# Nanobody changes at the surface of ALKBH7

A loop tryptophan, followed by two aspartates, marked the binding site on mitochondrial alpha-ketoglutarate-dependent dioxygenase alkB homolog 7 (ALKBH7). The binder was a 122-residue nanobody. Each effect reported here rests on a computed assessment of a predicted structure, and nothing was measured.

Target sequence: MKGLLAALKRAHSLAVYICRSCHAQSIELSLKNHHELMVGSSRELLQKLGSQVEVRTGFITEEEEAALVQELEPGLKKKRYEFDHWDDAIHGYRETERLSWGPACEQILNRVRSVAFPEGSPLLGPVHILDLDKNGYIKPHVDSVKFCGSTIAGLSLLSDSIMRLVKEDHSQEWLDLLLSRRSLYIIRDQARYNYTHEILKDEDSFFNGRRVPRQRRISVICRNLPV

Starting nanobody: QVQLQESGGGLVQAGGSLRLSCAVSGSIVILFSMDWYRQAPGKQRELVASLRYFGRKKYADSVKGRFTITRDNAKNTVYLQMNSLKPEDTAVYYCHAKLAERNPDGEEEDYWGQGTQVTVSS

Here is the predicted structure of the unmutated complex.
């Protein structure tokens, strides 16, 4: 009894210490990654948004990327790229939605869901697959608030790209996210509701003055439902 | 078995309005991307409007600003509100539902309604 109680107290103290250490380490990592993954109009904006905007590099392995692409290519290659006609916001694209996946890919998506969405948040069942041609891009937009909830999470396959967020009616408040190949991005809350987001086309694809070439890009996008 | 039933077509004067309905049975509408197609006599079937399950809408250039696609999840129904109708909008309008892909081979499951006639007189 006494030994168990002491062990439980030490485990509790260690858990509290680990929690403080993780929090400090998370803040430190955010500050260190400021120039590498995110550039904003001000340091205050990046601090205000905090974890509402995340980019996690190397979230999937090369093997996991290959598994996703192998599963998606048959459906995608049947489609032609749409450049001008149907969508004012998305150009040079083809798309589909996936409801079910093979076991390896389902494990990847479960990892996305576990890190991105609030506990107990109901999720949109179908996963959105957006395939951008190398010359394709997405203009500034905000996802439907009637159909989509507080969180958007996407895997970036095949290409690096730049996601730009601009606050509606306050164009001086902006940030650029470097979405490296095989990374996960997450946009939450204010960043999801009050900022437009876009994917820059190849000719505009610069991050901190450095060229970020665009190639064909597949995004695997999970969303939750509104509360 | 998934079934789509269109209604709301008819004869209308140019400049008038109609609302088409597409009731979905045998499944839940939020699992589909929902489309409206139309086919005029002697012409190929063309996409008019699309609503993705996450709410993004697409419109053919010929109908932008005049037509609106909406979805009522509680009624399991998709609508096409057609305003400022023109004689060139005369066609059979088809509801189309595309189920999210369930198969690694990329096989798509899609469903069509029987169509509803819209006739716009000058």
């Amino acid at each position: 009894m006494k030994g168990l109680l002491a062990a439980l107290k030490r485990a509790h103290s260690l858990a509290v210490y680990i929690c403080r250490s993780c929090h400090a380490q998370s803040i430190e990592l955010s500050l260190k990654n400021h120039h590498e993954l995110m550039v904003g109009s001000s340091r205050e904006l990046l601090q205000k948004l905090g974890s509402q905007v995340e980019v996690r590099t190397g979230f999937i392995t090369e093997e996991e990327e290959a598994a996703l692409v192998q599963e998606l290519e048959p459906g995608l290659k049947k489609k032609r790229y749409e450049f001008d006609h149907w969508d004012d916001a998305i150009h040079g694209y083809r798309e589909t939605e996936r409801l079910s996946w093979g076991p390896a890919c389902e494990q990847i998506l479960n990892r996305v869901r576990s890190v991105a969405f609030p506990e107990g948040s109901p999720l949109l069942g179908p996963v959105h697959i957006l395939d951008l041609d190398k010359n394709g891009y997405i203009k500034p937009h905000v996802d439907s608030v009637k159909f989509c909830g507080s969180t958007i999470a996407g895997l970036s396959l095949l290409s690096d790209s730049i996601m730009r967020l601009v606050k509606e009616d306050h164009s001086q408040e902006w940030l650029d996210l470097l979405l490296s190949r095989r990374s996960l991005y997450i946009i939450r809350d204010q960043a999801r509701y009050n900022y437009t987001h876009e994917i820059l086309k190849d000719e505009d694809s610069f991050f901190n003055g450095r060229r970020v070439p665009r190639q064909r890009r597949i995004s695997v996008i999970c969303r939750n439902l509104p509360v | 078995q998934v079934q789509l039933q269109e209604s709301g077509g008819g004869l209308v004067q140019a400049g008038g309005s109609l609302r088409l309905s597409c009731a979905v049975s045998g499944s839940i509408v939020i699992l589909f991307s929902m489309d409206w197609y139309r086919q005029a006599p002697g012409k190929q079937r063309e996409l008019v409007a699309s609503l993705r399950y996450f709410g993004r809408k697409k419109y053919a250039d010929s109908v932008k600003g005049r037509f609106t696609i909406t979805r009522d999840n509680a009624k399991n129904t998709v609508y096409l509100q057609m305003n400022s109708l023109k004689p060139e909008d005369t066609a059979v309008y088809y509801c189309h539902a595309k189920l999210a892909e369930r198969n690694p081979d990329g096989e798509e499951e899609d469903y069509w309604g029987q169509g509803t006639q819209v006739t716009v007189s000058s």

Numbering runs sequentially along each chain and follows no antibody scheme. Every change was made in the binder, starting from the baseline, the best design up to that point.

## 1. G55→L

G55 in CDR2 lightly brushed target S144 and F147. Following G55→L, the target was predicted to be bound far worse than by the baseline, which was kept. The variant had no reliable placement on the target. Leucine may have been too bulky, or the loop may have needed the backbone freedom of glycine.

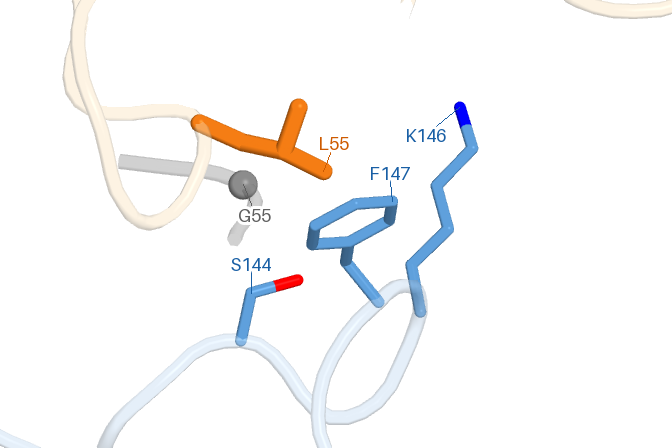
G55→L beside target S144, K146 and F147, with the old side chain gray, the new one orange and target residues blue. In every panel, a dashed line is a polar contact in that particular model; the text goes by what most predictions agree on, which may be fewer bonds.

## 2. R56→Y

R56 in CDR2 formed salt bridges with target D87 and E95 and rested against target I90. The prediction for R56→Y was that binding went sharply down, and the change was dropped. No dependable arrangement of the complex emerged. A neutral ring probably could not replace a flexible, positive side chain between two acids.

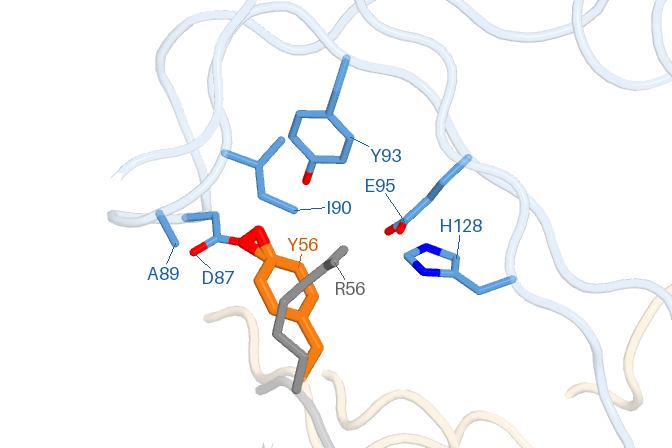
R56→Y with target D87, I90, Y93 and E95.

## 3. S33→N + G55→Y

S33 in CDR1 grazed target E97, while G55 lay just within reach of target S144 and F147. When both changes were introduced, predicted binding weakened greatly, so the baseline stood. The binder's position became uncertain. Another large residue at 55 was the likelier cause, given variant 1, although asparagine may have contributed.

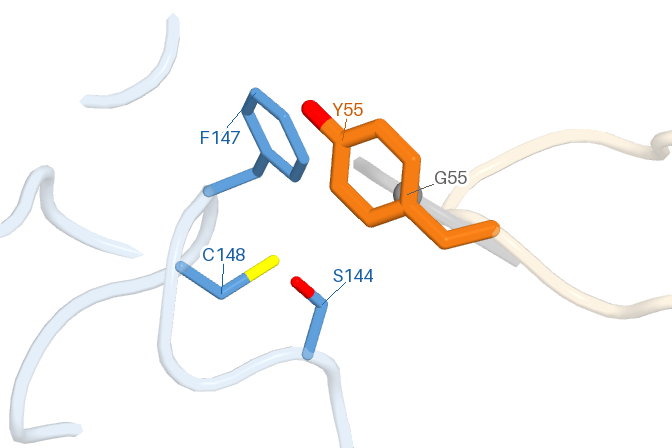
G55→Y with target S144, F147 and C148.

## 4. R102→G

R102 in CDR3 leaned on target L99 and made a backbone hydrogen bond to target S100. With R102→G in place, modelled binding fell, and arginine was retained. Glycine only skimmed target R98 and S100, and binder E101 stopped packing against target T96. Removing the side chain probably cost contact surface and loosened the loop.

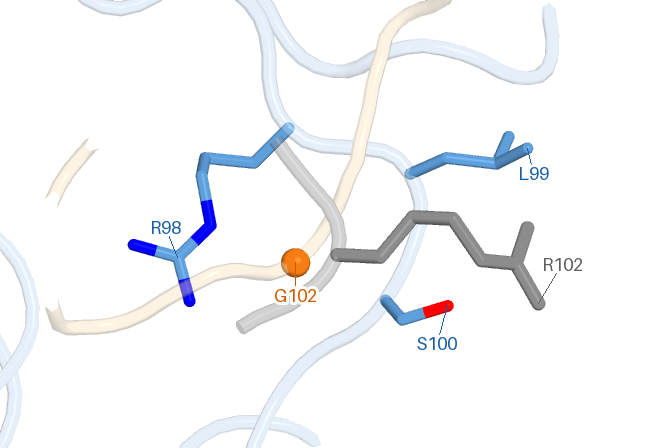
R102→G with target R98, L99 and S100.

## 5. F54→Y + D105→G

F54 in CDR2 lay against target H128 and R223, and D105 in CDR3 scarcely reached target K78. Introducing the pair raised predicted binding, and both changes entered the baseline.

Y54 kept the ring's contacts and added a hydrogen bond to target E95. G105 brushed target E71, P74, G75 and K78. A hydroxyl meeting a carboxylate offered a plausible explanation, but neither change was tested alone.

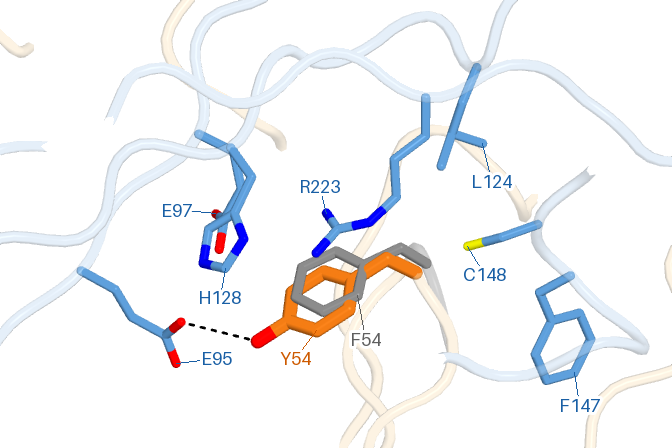
F54→Y with target E95, H128 and R223.

## 6. Y53→R + A100→K

Y53 in CDR2 nestled against target E97, L124 and P126 and hydrogen-bonded to the target backbone at P126 and H128. A100 in CDR3 contacted target E97, R98, L99 and P126. Following these changes, the target was expected to be bound far worse than by the baseline, and neither was kept. The complex could not be modelled with confidence. Two long, positive side chains may have fitted poorly where a ring and a methyl group had sat.

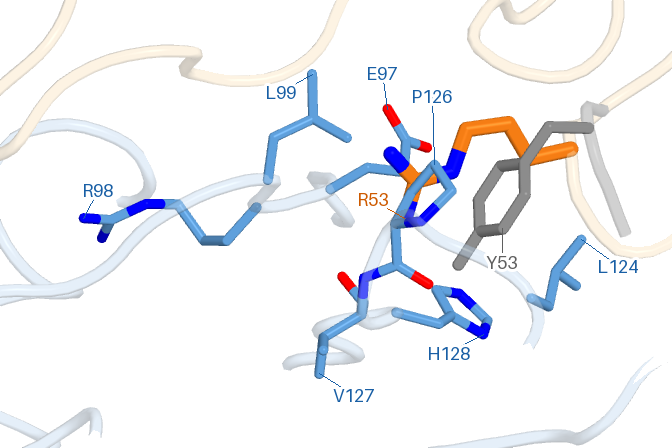
Y53→R, laid onto the earlier design's pose, with target E97, L124, P126 and H128.

## 7. S33→M + Y54→F

Binder S33 had marginal contact with target E97, while Y54 hydrogen-bonded to target E95 and lay against target H128 and R223. The computed call for the pair was that binding went down, leaving the baseline unchanged.

M33 found no lasting partner. F54 contacted target L124, H128, C148 and R223 but lacked the hydrogen bond, and binder L51 lost its packing against target F147. This suggested that the hydroxyl mattered, though methionine's share was unknown.

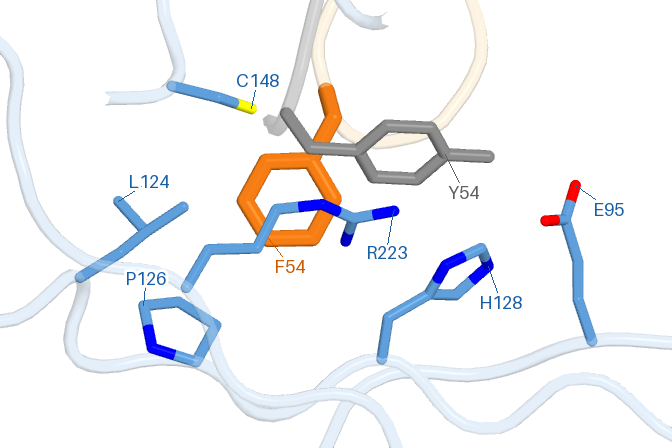
Y54→F with target E95, L124, H128, C148 and R223.

## 8. Y53→F

Binder Y53 rested on target E97, L124 and P126, with hydrogen bonds to the backbone of target P126 and H128. When Y53→F was introduced, predicted binding improved, and this variant became the baseline. F53 gave up those bonds but kept the packing and extended it to target H128. The hydroxyl's bonds may not have repaid the cost of shedding water, or the plain ring may have seated better.

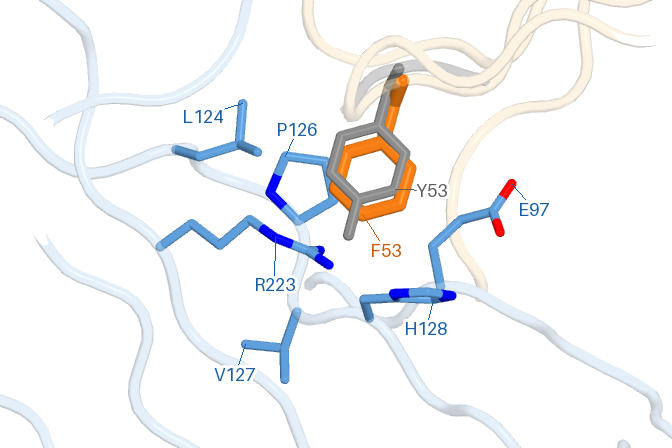
Y53→F with target E97, L124, P126 and H128.

## 9. E101→P

E101 in CDR3 touched and hydrogen-bonded to target T96, and its backbone paired with that of target E97 and L99. With E101→P in place, modelled binding rose, and proline was carried forward.

P101 itself only grazed target E97, L99 and S100. However, binder N103 gained a backbone hydrogen bond to target S100, and binder P104 settled against target S100 and W101. Proline may have stiffened CDR3 in a useful shape, outweighing losses that included binder R52's salt bridges to target E95 and E97.

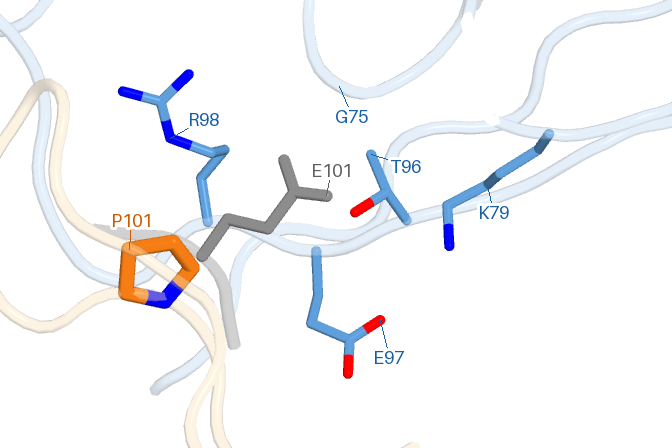
E101→P with target K79, T96, E97 and R98.

## 10. G55→S

Binder G55 still made only glancing contact with target S144 and F147. Introducing G55→S greatly lowered predicted binding, so glycine stayed. Serine brushed the same residues, but nearby contacts rearranged: despite some gains, binder L51, Y54 and R56 lost interactions with target F147, E95 and D87, respectively. Such a cost from a small side chain suggested that the loop depended on a backbone shape suited to glycine.

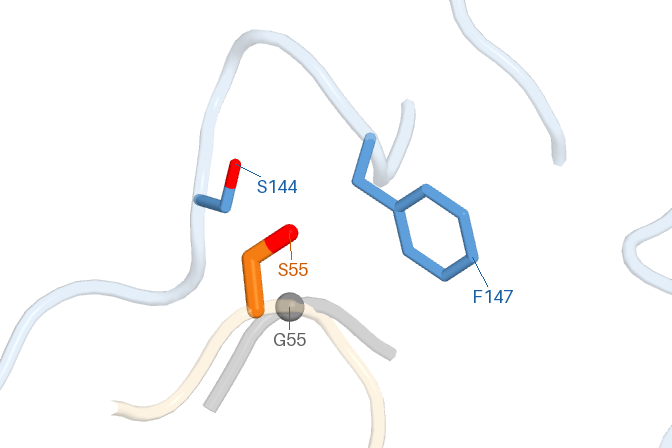
G55→S with target S144 and F147.

## 11. Y54→S

Binder Y54 packed against target E95, H128 and R223 and hydrogen-bonded to the glutamate. Following Y54→S, the target was predicted to be bound far worse than by the baseline, and the change was discarded. Serine merely skimmed target L124, S144, F147, C148 and R223. It was probably too short to fill the space or carry its hydroxyl to target E95, and new salt bridges from binder R52 and R56 did not compensate.

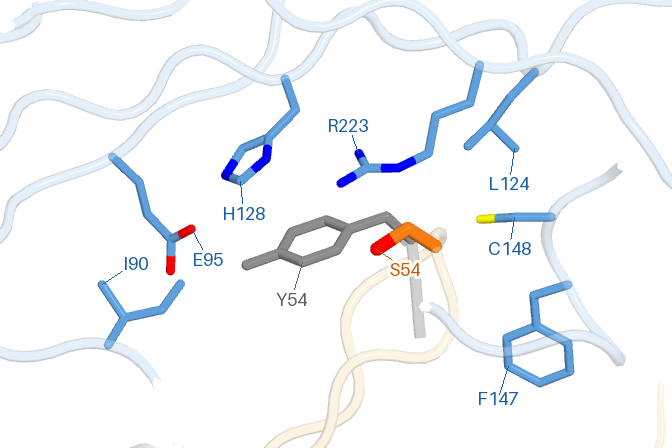
Y54→S with target E95, H128, F147 and R223.

## 12. Y54→L

The same binder tyrosine spanned target E95, H128 and R223. The prediction for Y54→L was that binding went steeply down, and the baseline held. Leucine packed only against target R223, and the binder shifted, with its R56 and K58 changing salt-bridge partners. Hydrophobic bulk apparently could not stand in for a flat ring with a polar tip.

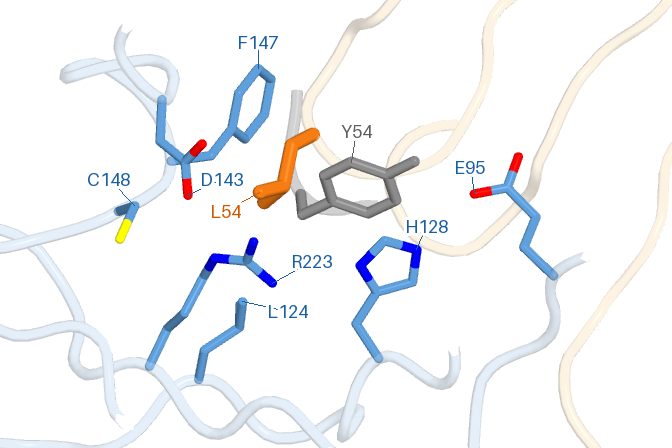
Y54→L with target E95, L124, H128 and R223.

## 13. Y59→A

Y59 in CDR2 lightly touched target W86, the loop tryptophan. When Y59→A was introduced, predicted binding stayed about the same, and the change was not adopted. Alanine made no persistent contact. Binder R56 gained bonds to target Y93 and E95, while binder K64 lost one to the backbone of target H85. This tyrosine seemed to contribute little.

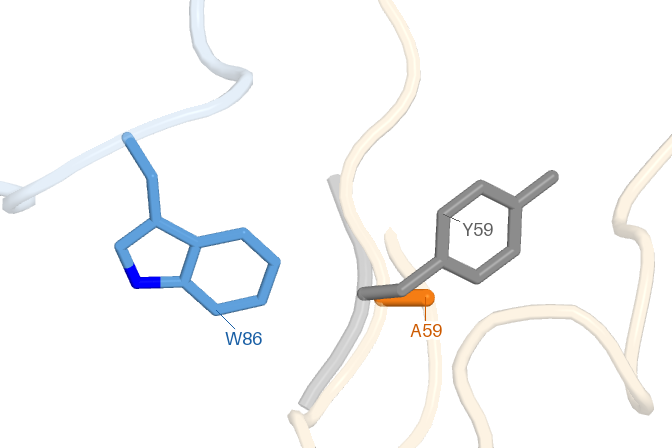
Y59→A with target W86.

## 14. Y54→Q + R102→N

Binder Y54 engaged target E95, H128 and R223, and binder R102 made a backbone hydrogen bond to target S100. With both changes in place, computed binding fell a long way, and neither was kept.

Q54 hydrogen-bonded to target H128 and contacted target R223, but missed target E95. N102 preserved the backbone bond, although binder P104 lost its packing on target S100. Losing the ring was the likelier cause, judging from variants 11 and 12.

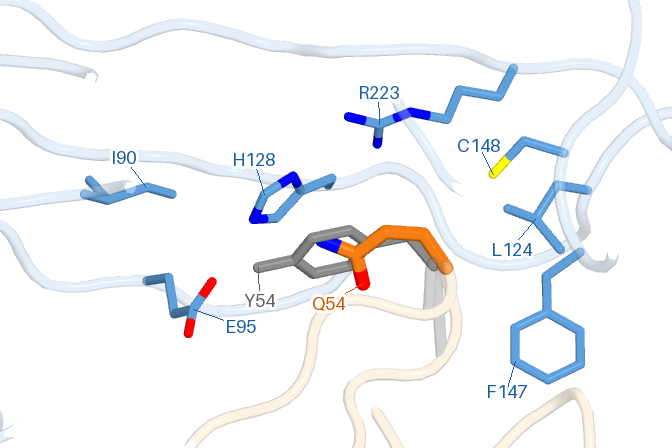
Y54→Q with target E95, H128 and R223.

## 15. Y54→G + G55→L

In CDR2, Y54 sat against target E95, H128 and R223, while G55 grazed target S144 and F147. Introducing the pair lowered expected binding drastically, and the baseline remained. No trustworthy binding position was found. The variant removed both the ring and the flexibility at 55, either of which might have been enough to explain the loss.

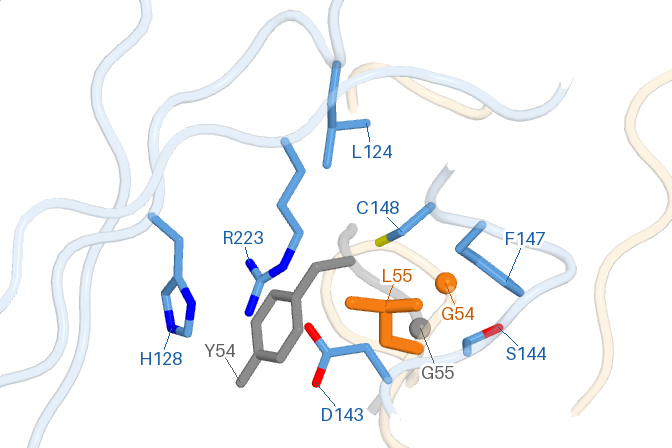
Y54→G + G55→L, laid onto the earlier design's pose, with target H128, S144, F147 and R223.

## 16. L31→E + E107→Y

L31 in CDR1 brushed target G125 and P126, and E107 in CDR3 had no stable target partner. Following these changes, the target was predicted to be bound worse than by the baseline, so both were dropped. E31 still grazed target P126, and Y107 formed no lasting contact. The contacts did not explain the decline.

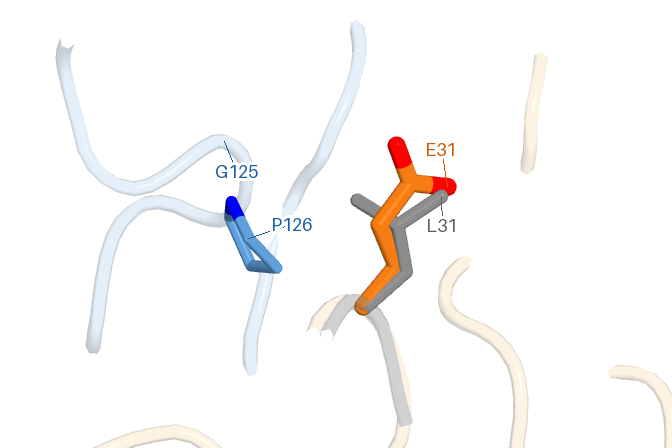
L31→E with target G125 and P126.

## 17. R52→W + Y59→M

In CDR2, R52 only lightly touched target E95 and F147, as Y59 did target W86. The computed call for the pair was that binding went far down, and neither change was retained.

W52 pressed against target E95 and T96, while M59 skimmed target W86. Since alanine had been tolerated at 59, suspicion fell on the bulky, neutral tryptophan replacing a positive charge near target acids, though it was not tested alone.

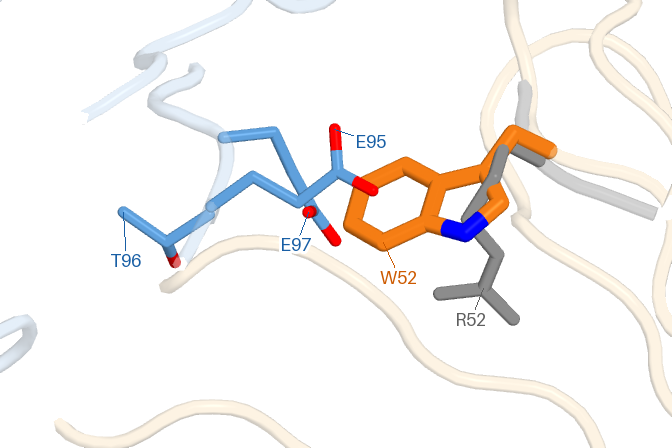
R52→W with target E95, T96 and E97.

## The best design and what the target favored

The best design carried Y53→F + F54→Y + E101→P + D105→G. It was predicted to bind far better than the starting nanobody, with a confidently modelled interface.

Final sequence: QVQLQESGGGLVQAGGSLRLSCAVSGSIVILFSMDWYRQAPGKQRELVASLRFYGRKKYADSVKGRFTITRDNAKNTVYLQMNSLKPEDTAVYYCHAKLAPRNPGGEEEDYWGQGTQVTVSS

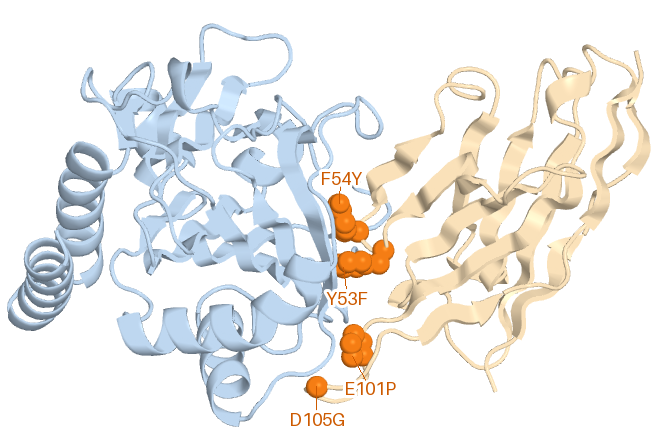
The whole final complex, with the target pale blue, the binder pale orange and side chains that differ from the start as orange spheres.

The predictions favored an aromatic core in CDR2: phenylalanine at 53 against target E97, L124, P126 and H128, and tyrosine at 54 against target H128 and R223, its hydroxyl reaching target E95. They also favored glycine at 55 and arginine at 56, facing target D87. Binder K58 and K64 formed salt bridges with target E95 and D88, and binder L47 and K58 packed against target W86, although these positions were never varied.

In CDR3, the preferred design had a small A100 against target E97, R98 and L99, proline at 101, and residues 102 to 104 holding the target loop around S100.

The predictions argued against replacing binder G55, putting a non-aromatic residue at 54, or using tyrosine at 56 or glycine at 102. Less certainly, because the changes came in pairs, they disfavored long positive side chains at 53 and 100 and tryptophan at 52.